Design review of a nanobody against an Xcc1710-like domain-containing protein

Target, an Xcc1710-like domain-containing protein from Pseudomonadota: MKLQPDKFDVQTISGYGPGWIGLDGEKITTSLVVGSRGQRFDWECARYSELSAAHFARLVDSGPELVLFGSGDRLRFPQPAWLQALVERRIGIETMDTAAACRTYNILAGEGRHVVAALLLESP

Starting nanobody: QLQLVESGGGLVQAGGSLRLSCTASGSTNNMGWFRQGPGKEREFVAYIIVVIGTTYYADSVKGRFTISRDNAKNTLYLQMNSLKSEDTAVYYCAARDLRGLFLLVWGKGTRVTVSS

A model of the two together, with the target as the first chain:
């Protein structure tokens, strides 16, 4: 799926497909954190089973109102133990597959909300 | 304090249908259904992403169950068709409470018994 860039100065996902996410004309094939205030970094995980509290703690530093967790090719809820930093800061989290998270991110970012999407792309 | 109240459970013959409802006392976002059969762990059944309308189903219920939500009534539904004896369980409504609780908030459950 290919998405049109918005006129507002907000980072948006330009496309996505199996194993990839498009951002700023670049095709990214590793897990990605992207935020509506310009955040972008490698999430440094290749499988759901490798996720940890430390991975989720990296999502709170910019103070988003909401974290979107794209859990890969299917819905998988995060373990409660991973979410301590979000709970302490009262930051909400929404869980969905990664493709759905890309679509949800663009909608909420386009509405001007401060959202951070943590997008898992699993590799063999 | 978000509260979830399920209804619509009961006894039904195999091959029959039931519709479960879950009414939330306050603001919710994404919601879903889980179930627990006798001597089993609670398992995922269905979930809905409100913003984009995406739905998820456990493999065991795909094609037979349909989740939907009436946002104006703050009510979640589960239409269960072609029921099987293995669908016998207590069905729980769950919701993500974004304002005070990070974890899923659960209802008390409604019992579904499918007789063969």
């Amino acid at each position: 799926m290919k998405l049109q860039p918005d006129k507002f100065d907000v980072q948006t996902i330009s496309g996505y497909g199996p194993g990839w996410i498009g951002l700023d004309g670049e095709k990214i094939t590793t897990s990605l954190v992207v935020g509506s205030r310009g955040q972008r970094f490698d999430w440094e995980c290749a499988r759901y089973s490798e996720l940890s509290a430390a991975h989720f703690a990296r999502l709170v530093d910019s103070g988003p109102e909401l974290v979107l967790f794209g859990s890969g090719d299917r819905l998988r809820f995060p373990q409660p133990a991973w979410l301590q930093a979000l709970v302490e800061r009262r930051i909400g989290i929404e869980t969905m597959d990664t493709a759905a998270a890309c679509r949800t991110y663009n909608i909420l970012a386009g509405e001007g909300r401060h959202v951070v999407a943590a997008l898992l792309l699993e590799s063999p | 304090q978000l509260q979830l109240v399920e209804s619509g459970g009961g006894l039904v013959q195999a091959g029959g249908s039931l519709r479960l409802s879950c009414t939330a006392s306050g603001s919710t976002n994404n919601m879903g259904w889980f179930r627990q059969g006798p001597g089993k762990e609670r398992e995922f059944v269905a979930y809905i992403i409100v913003v984009i309308g995406t739905t998820y189903y456990a493999d065991s219920v795909k094609g037979r169950f349909t989740i939907s939500r009436d946002n104006a009534k703050n009510t979640l539904y589960l239409q269960m068709n072609s029921l099987k004896s293995e669908d016998t369980a207590v069905y729980y409504c769950a919701a993500r409470d974004l304002r005070g609780l990070f974890l899923l908030v659960w209802g008390k459950g409604t019992r579904v018994t499918v007789s063969s």

The site spans a target strand bearing E94 and M96, a helix running through A100, R103, I107 and L108, and loops carrying L75, F77 and D97. The nanobody starts with CDR1 against the strand, CDR2 across strand and helix, and framework aromatics on the hydrophobic loop residues. Numbering is sequential along each chain and follows no antibody scheme. All structures and binding effects here are computed estimates, not measurements. Each variant is compared with the parent sequence, meaning the best design up to that point.

I52Q/L98H changes binder I52, which rests on target A100 and R103, and L98 in CDR3, which grazes target G92 and E94. This variant is predicted to bind worse. Q52 keeps its packing and adds hydrogen bonds to target R103, T104 and the A100 backbone, while H98 has no stable partner. The new bonds may not repay the cost of removing water from a polar side chain, though either change could be responsible.

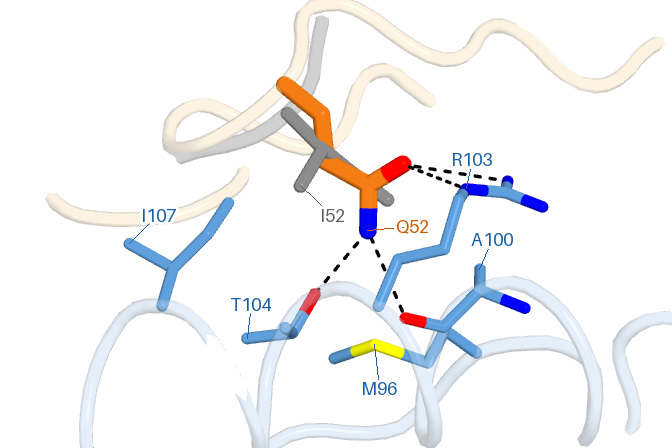
I52Q, with the old side chain gray, the new one orange, and target residues including A100, R103 and T104 blue. These views use one predicted model apiece and draw its polar contacts as dashes; the text counts only contacts that most of the models share.

Y56I/R96I replaces binder Y56, at the end of CDR2, which lies against target L75, M96 and D97 and hydrogen bonds to D97, along with R96 in CDR3, which brushes target I93. The bottom line is much poorer predicted binding. No reliable pose emerges, and the two changes cannot be separated here.

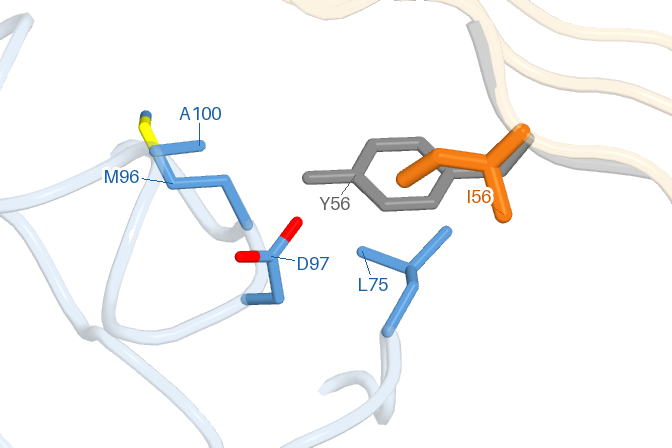
Y56I laid onto the earlier design's pose, near target L75, M96 and D97.

Y56I alone removes the same ring and hydroxyl while keeping binder R96. It is expected to be very detrimental to binding relative to the parent sequence. Again the nanobody has no dependable placement, so this change suffices for the loss. Isoleucine presumably covers too little of the patch, and its side chain cannot hydrogen bond to target D97.

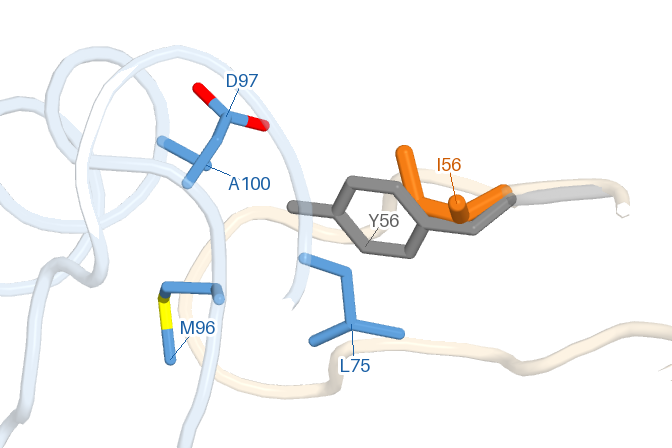
Y56I alone, overlaid on the earlier pose beside target L75, M96 and D97.

N29L/Y56W changes that tyrosine together with binder N29 in CDR1, which hydrogen bonds to target E94. The binder is predicted to be tighter, and this becomes the parent sequence. L29 meets target L108, while W56 retains the tyrosine's partners, still bonds to target D97 and also reaches A100. The pose shifts: binder Y47 leaves target L75 and F77 to bond with E94, and binder F34 leaves target F77. Binder R96 now meets target L66, and the binder's L98 backbone bonds to target R113. Greater hydrophobic burial is a plausible reason, but neither change is isolated.

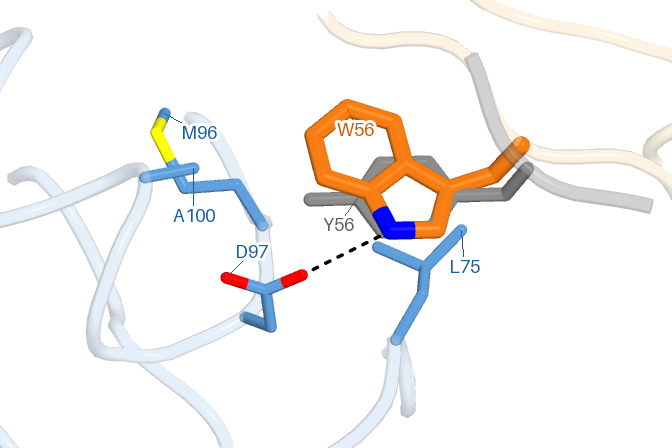
Y56W among target L75, M96, D97 and A100.

V51Y enlarges a CDR2 residue that sits against target I107. With it, the nanobody is predicted to bind less avidly. Y51 still contacts only I107, and binder Y47 gains a hydrogen bond to the target's T95 backbone. These contacts do not explain the decline.

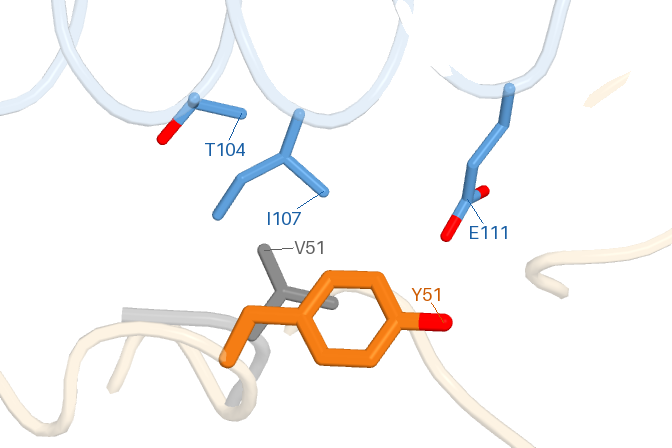
V51Y beside target T104, I107 and E111.

N30I/L98E alters binder N30, which touches and hydrogen bonds to target E94, and binder L98, whose backbone bonds to target R113. The modelled interface is far worse, with no trustworthy pose. The new negative charge might be unwelcome near target E111, or branched isoleucine might crowd target E94.

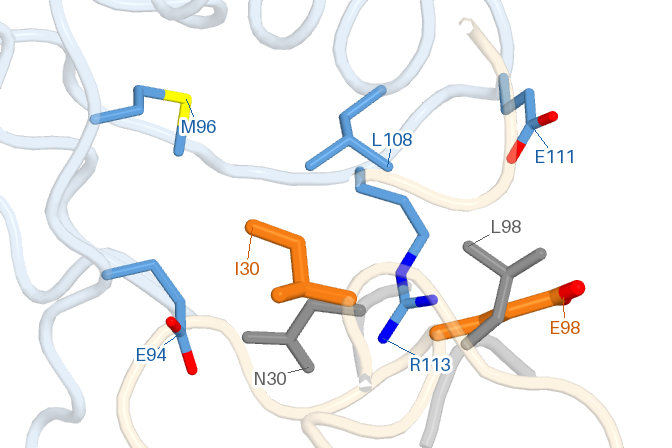
N30I/L98E laid onto the earlier pose, with target E94, E111 and R113.

R96H/R99A removes two CDR3 arginines. Binder R96 lies on target L66, forms a salt bridge with E94 and bonds to the I93 backbone, whereas binder R99 only skims target E111 and R113. The net prediction is much poorer binding. No pose is well supported. Losing R96's network seems the likelier cause, although the loss of R99 may contribute.

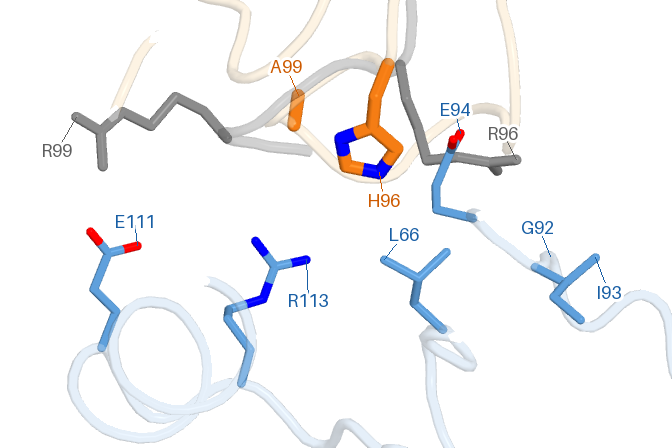
R96H/R99A overlaid on the earlier pose, near target L66, E94, E111 and R113.

V51T/R96K makes two conservative changes, to the binder valine on target I107 and the binder arginine paired with target E94. The pair is expected to be very harmful to binding, and the complex cannot be placed with confidence. Lysine keeps the charge but lacks arginine's flat, multiply bonding head, and threonine puts a hydroxyl into a hydrophobic contact. Either could matter.

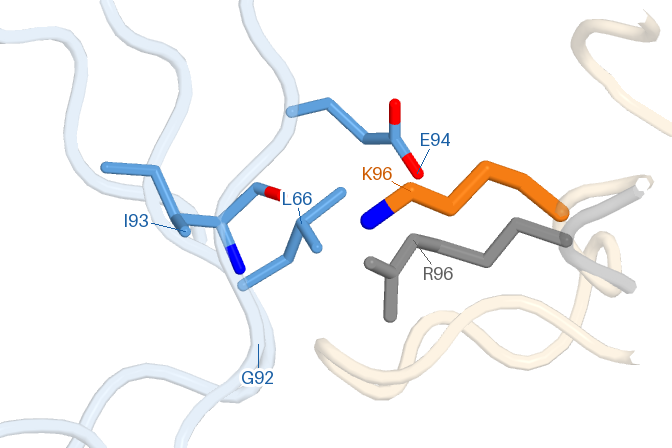
R96K laid onto the earlier pose, beside target L66, I93 and E94.

I49Y/L104R changes binder I49, which leans on target M96, and binder L104, which has no consistent contact. The computed result is a looser binder than the parent sequence. Y49 keeps M96 and bonds to target E94 and the T95 backbone, R104 forms a salt bridge with E94, and binder Y47 loses its own bond there. The newcomers may simply compete for a glutamate that is already well served.

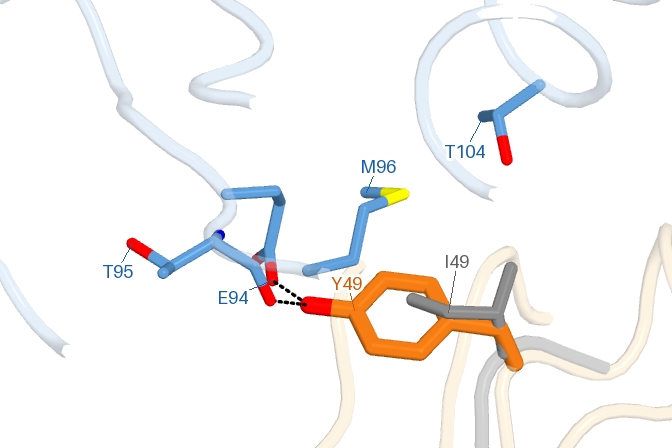
I49Y with target E94, T95 and M96.

I52A/F102L shrinks binder I52, on target A100 and R103, and binder F102 in CDR3, which lies across target E65, L66, L108 and R113. The nanobody is expected to bind about as before, and the parent sequence stays. A52 hardly reaches its partners, and L102 keeps target L66 and R113. Target R103 trades its bond with binder T54 for one with the V51 backbone, binder L29 moves to target T104, and binder Y47 replaces F44 on target L75. These adjustments may offset the lost packing.

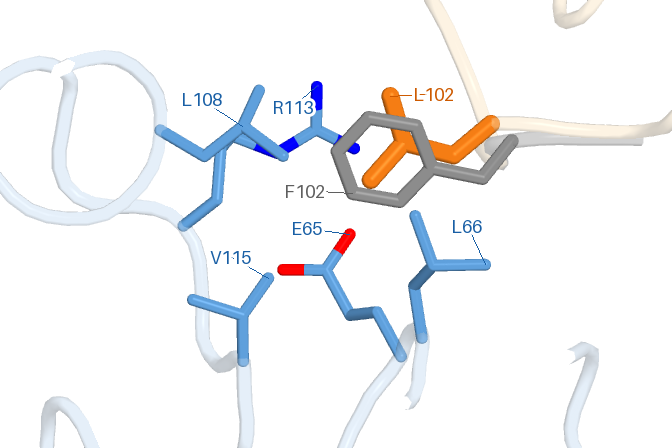
F102L beside target E65, L66, L108 and R113.

L29W/F102S enlarges the binder leucine on target L108 and puts a small polar residue in place of the same phenylalanine. This variant is predicted to bind far worse. W29 contacts target L66, E94 and T104, and S102 pairs backbone to backbone with target G92. Binder L101 moves onto target L66, L108 and R113, while binder G100 loses its backbone bond to R113. The bulky tryptophan may displace CDR3, but the serine could share the blame.

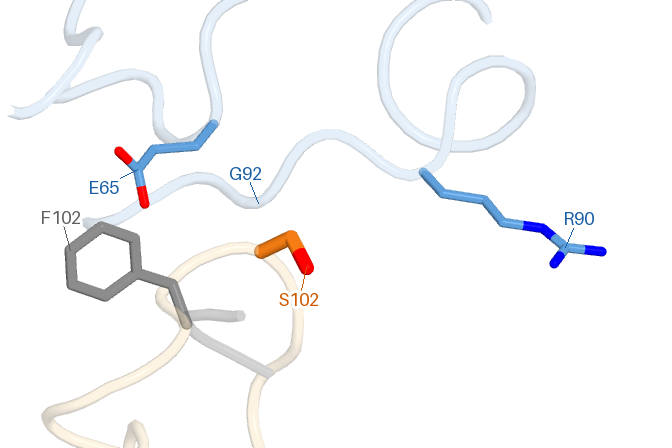
F102S with the old binder laid onto the new pose, near target E65, R90 and G92.

R96S/L101H replaces the binder arginine engaging target L66, I93 and E94, plus binder L101, which just reaches target R113. The bottom line is a steep drop in expected binding, with no reliable pose. Serine cannot form the salt bridge, and the result fits the other replacements of R96, though each has a companion change.

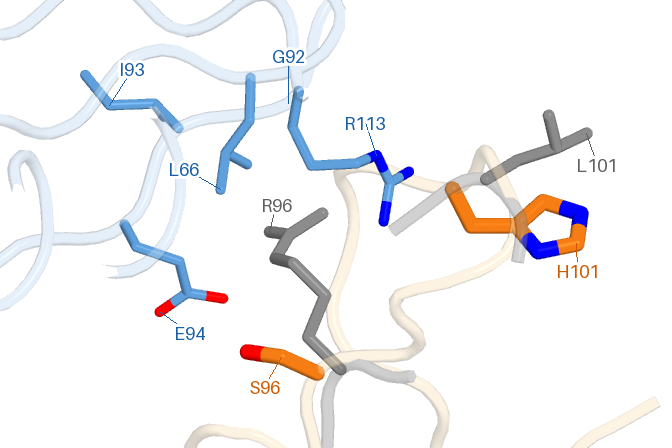
R96S/L101H overlaid on the earlier pose, with target L66, I93, E94 and R113.

T54E/W56L changes binder T54, hydrogen bonded to target R103, and binder W56, spread over target L75, M96, D97 and A100. It is predicted to be strongly detrimental to binding. The pose is too uncertain to show whether E54 pairs with R103. As with isoleucine earlier, leucine probably cannot stand in for an aromatic hydrogen bond donor, though the glutamate may also hurt.

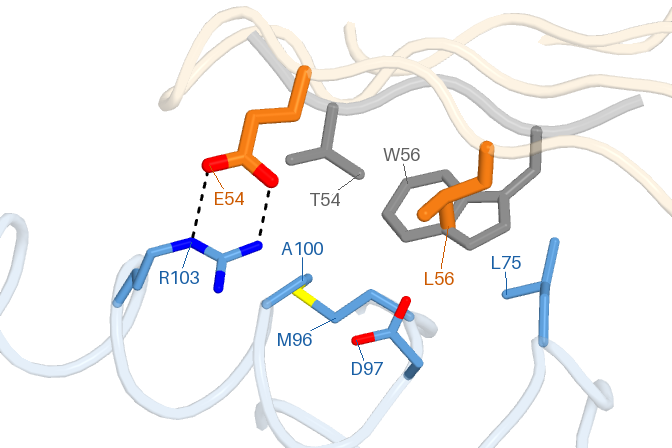
T54E/W56L near target L75, M96, D97 and R103.

L29M/L104F swaps hydrophobic residues at binder L29, against target L108, and binder L104, which lacks a steady partner. The binder is modelled as much looser than the parent sequence. No credible pose results, and the known contacts do not account for so large an effect.

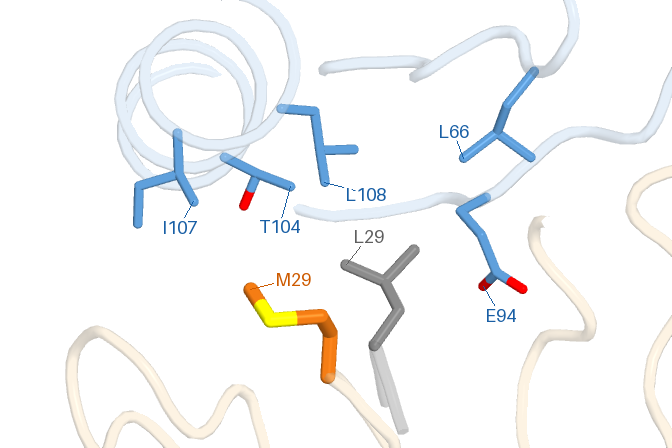
L29M laid onto the earlier pose, among target L66, T104, I107 and L108.

L98S changes only the CDR3 leucine whose backbone bonds to target R113. With it, the nanobody is expected to bind far less avidly, and its placement becomes uncertain. Serine could make the same backbone bond, so the leucine side chain perhaps helps hold the loop in shape. That would also fit the losses in variants carrying histidine or glutamate here.

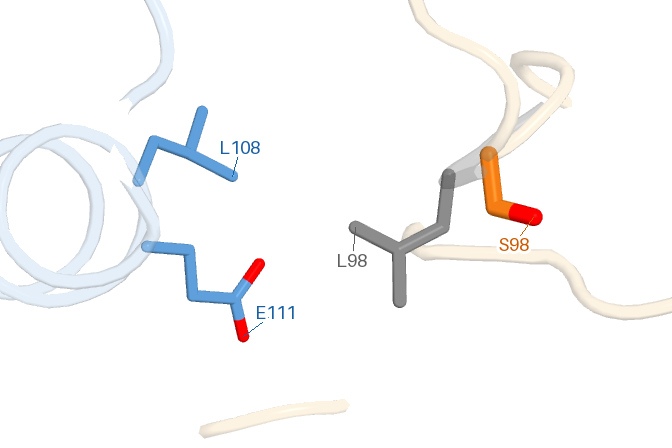
L98S overlaid on the earlier pose, near target L108 and E111.

G100N/F102R replaces binder G100, whose backbone bonds to target R113, and binder F102, on target E65, L66, L108 and R113. This variant is predicted to bind far better and becomes the parent sequence. N100 only brushes R113, while R102 lies along target E65 and bonds to the R90 backbone. Binder L101 settles on target E65 and L66, and binder Y47 bonds to the target's T95 backbone. Arginine plausibly suits this acidic edge while leucine takes over the hydrophobic surface, but the two changes share the credit.

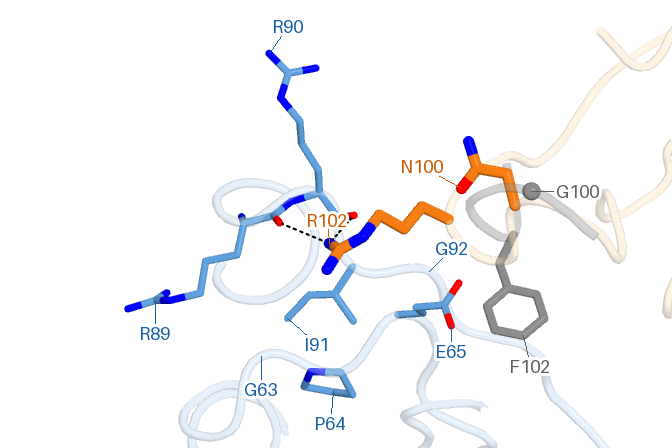
G100N/F102R with the old binder laid onto the new pose, near target E65, R90 and G92.

N30G removes the CDR1 side chain that touches and hydrogen bonds to target E94. The bottom line is improved predicted binding, and the change is kept. G30 scarcely meets E94, but binder Y47 and I49 now press against that glutamate, and Y47 gives up its bond to target T95. Glycine may make room for closer packing, which would fit the poor showing of the variant with isoleucine here.

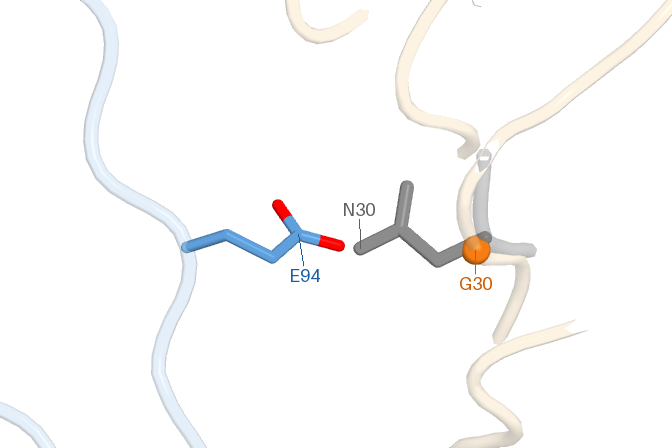
N30G beside target E94.

The best design overall is N29L/N30G/Y56W/G100N/F102R. It has a confidently modelled interface and is predicted to bind far better than the starting nanobody.

Final sequence: QLQLVESGGGLVQAGGSLRLSCTASGSTLGMGWFRQGPGKEREFVAYIIVVIGTTWYADSVKGRFTISRDNAKNTLYLQMNSLKSEDTAVYYCAARDLRNLRLLVWGKGTRVTVSS

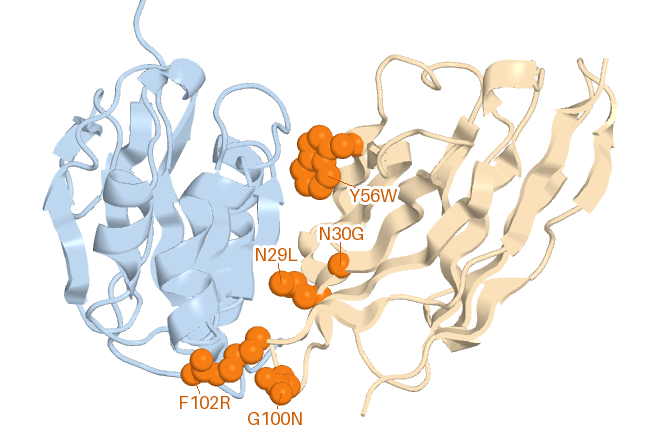
The whole final complex, with the target pale blue, the binder pale orange and side chains that differ from the start as orange spheres.

The predictions favor a large aromatic hydrogen bond donor at binder position 56, covering target L75, M96 and A100 and bonding to D97. Around it, binder F34 and F44 cover the target's L75 and F77 loop, and the aliphatic binder residues L29, I49 and V51 meet target L108, M96 and I107 respectively. Binder I52 and T54 contact target R103, although alanine at 52 appears tolerated alongside F102L.

At target E94, the preferred arrangement is a salt bridge from binder R96, a hydrogen bond from binder Y47 and glycine at binder position 30. In CDR3, the predictions favor leucine at 98, leucine at 101 over target L66 and L108, and N100 together with R102, the arginine lying beside target E65.

They argue most directly against isoleucine at binder position 56, serine at 98 and tyrosine at 51. Paired changes also caution against replacing binder R96, putting tryptophan or methionine at 29, or crowding more polar partners around target E94. Extra hydrogen bonds alone are a poor guide to predicted binding at this site.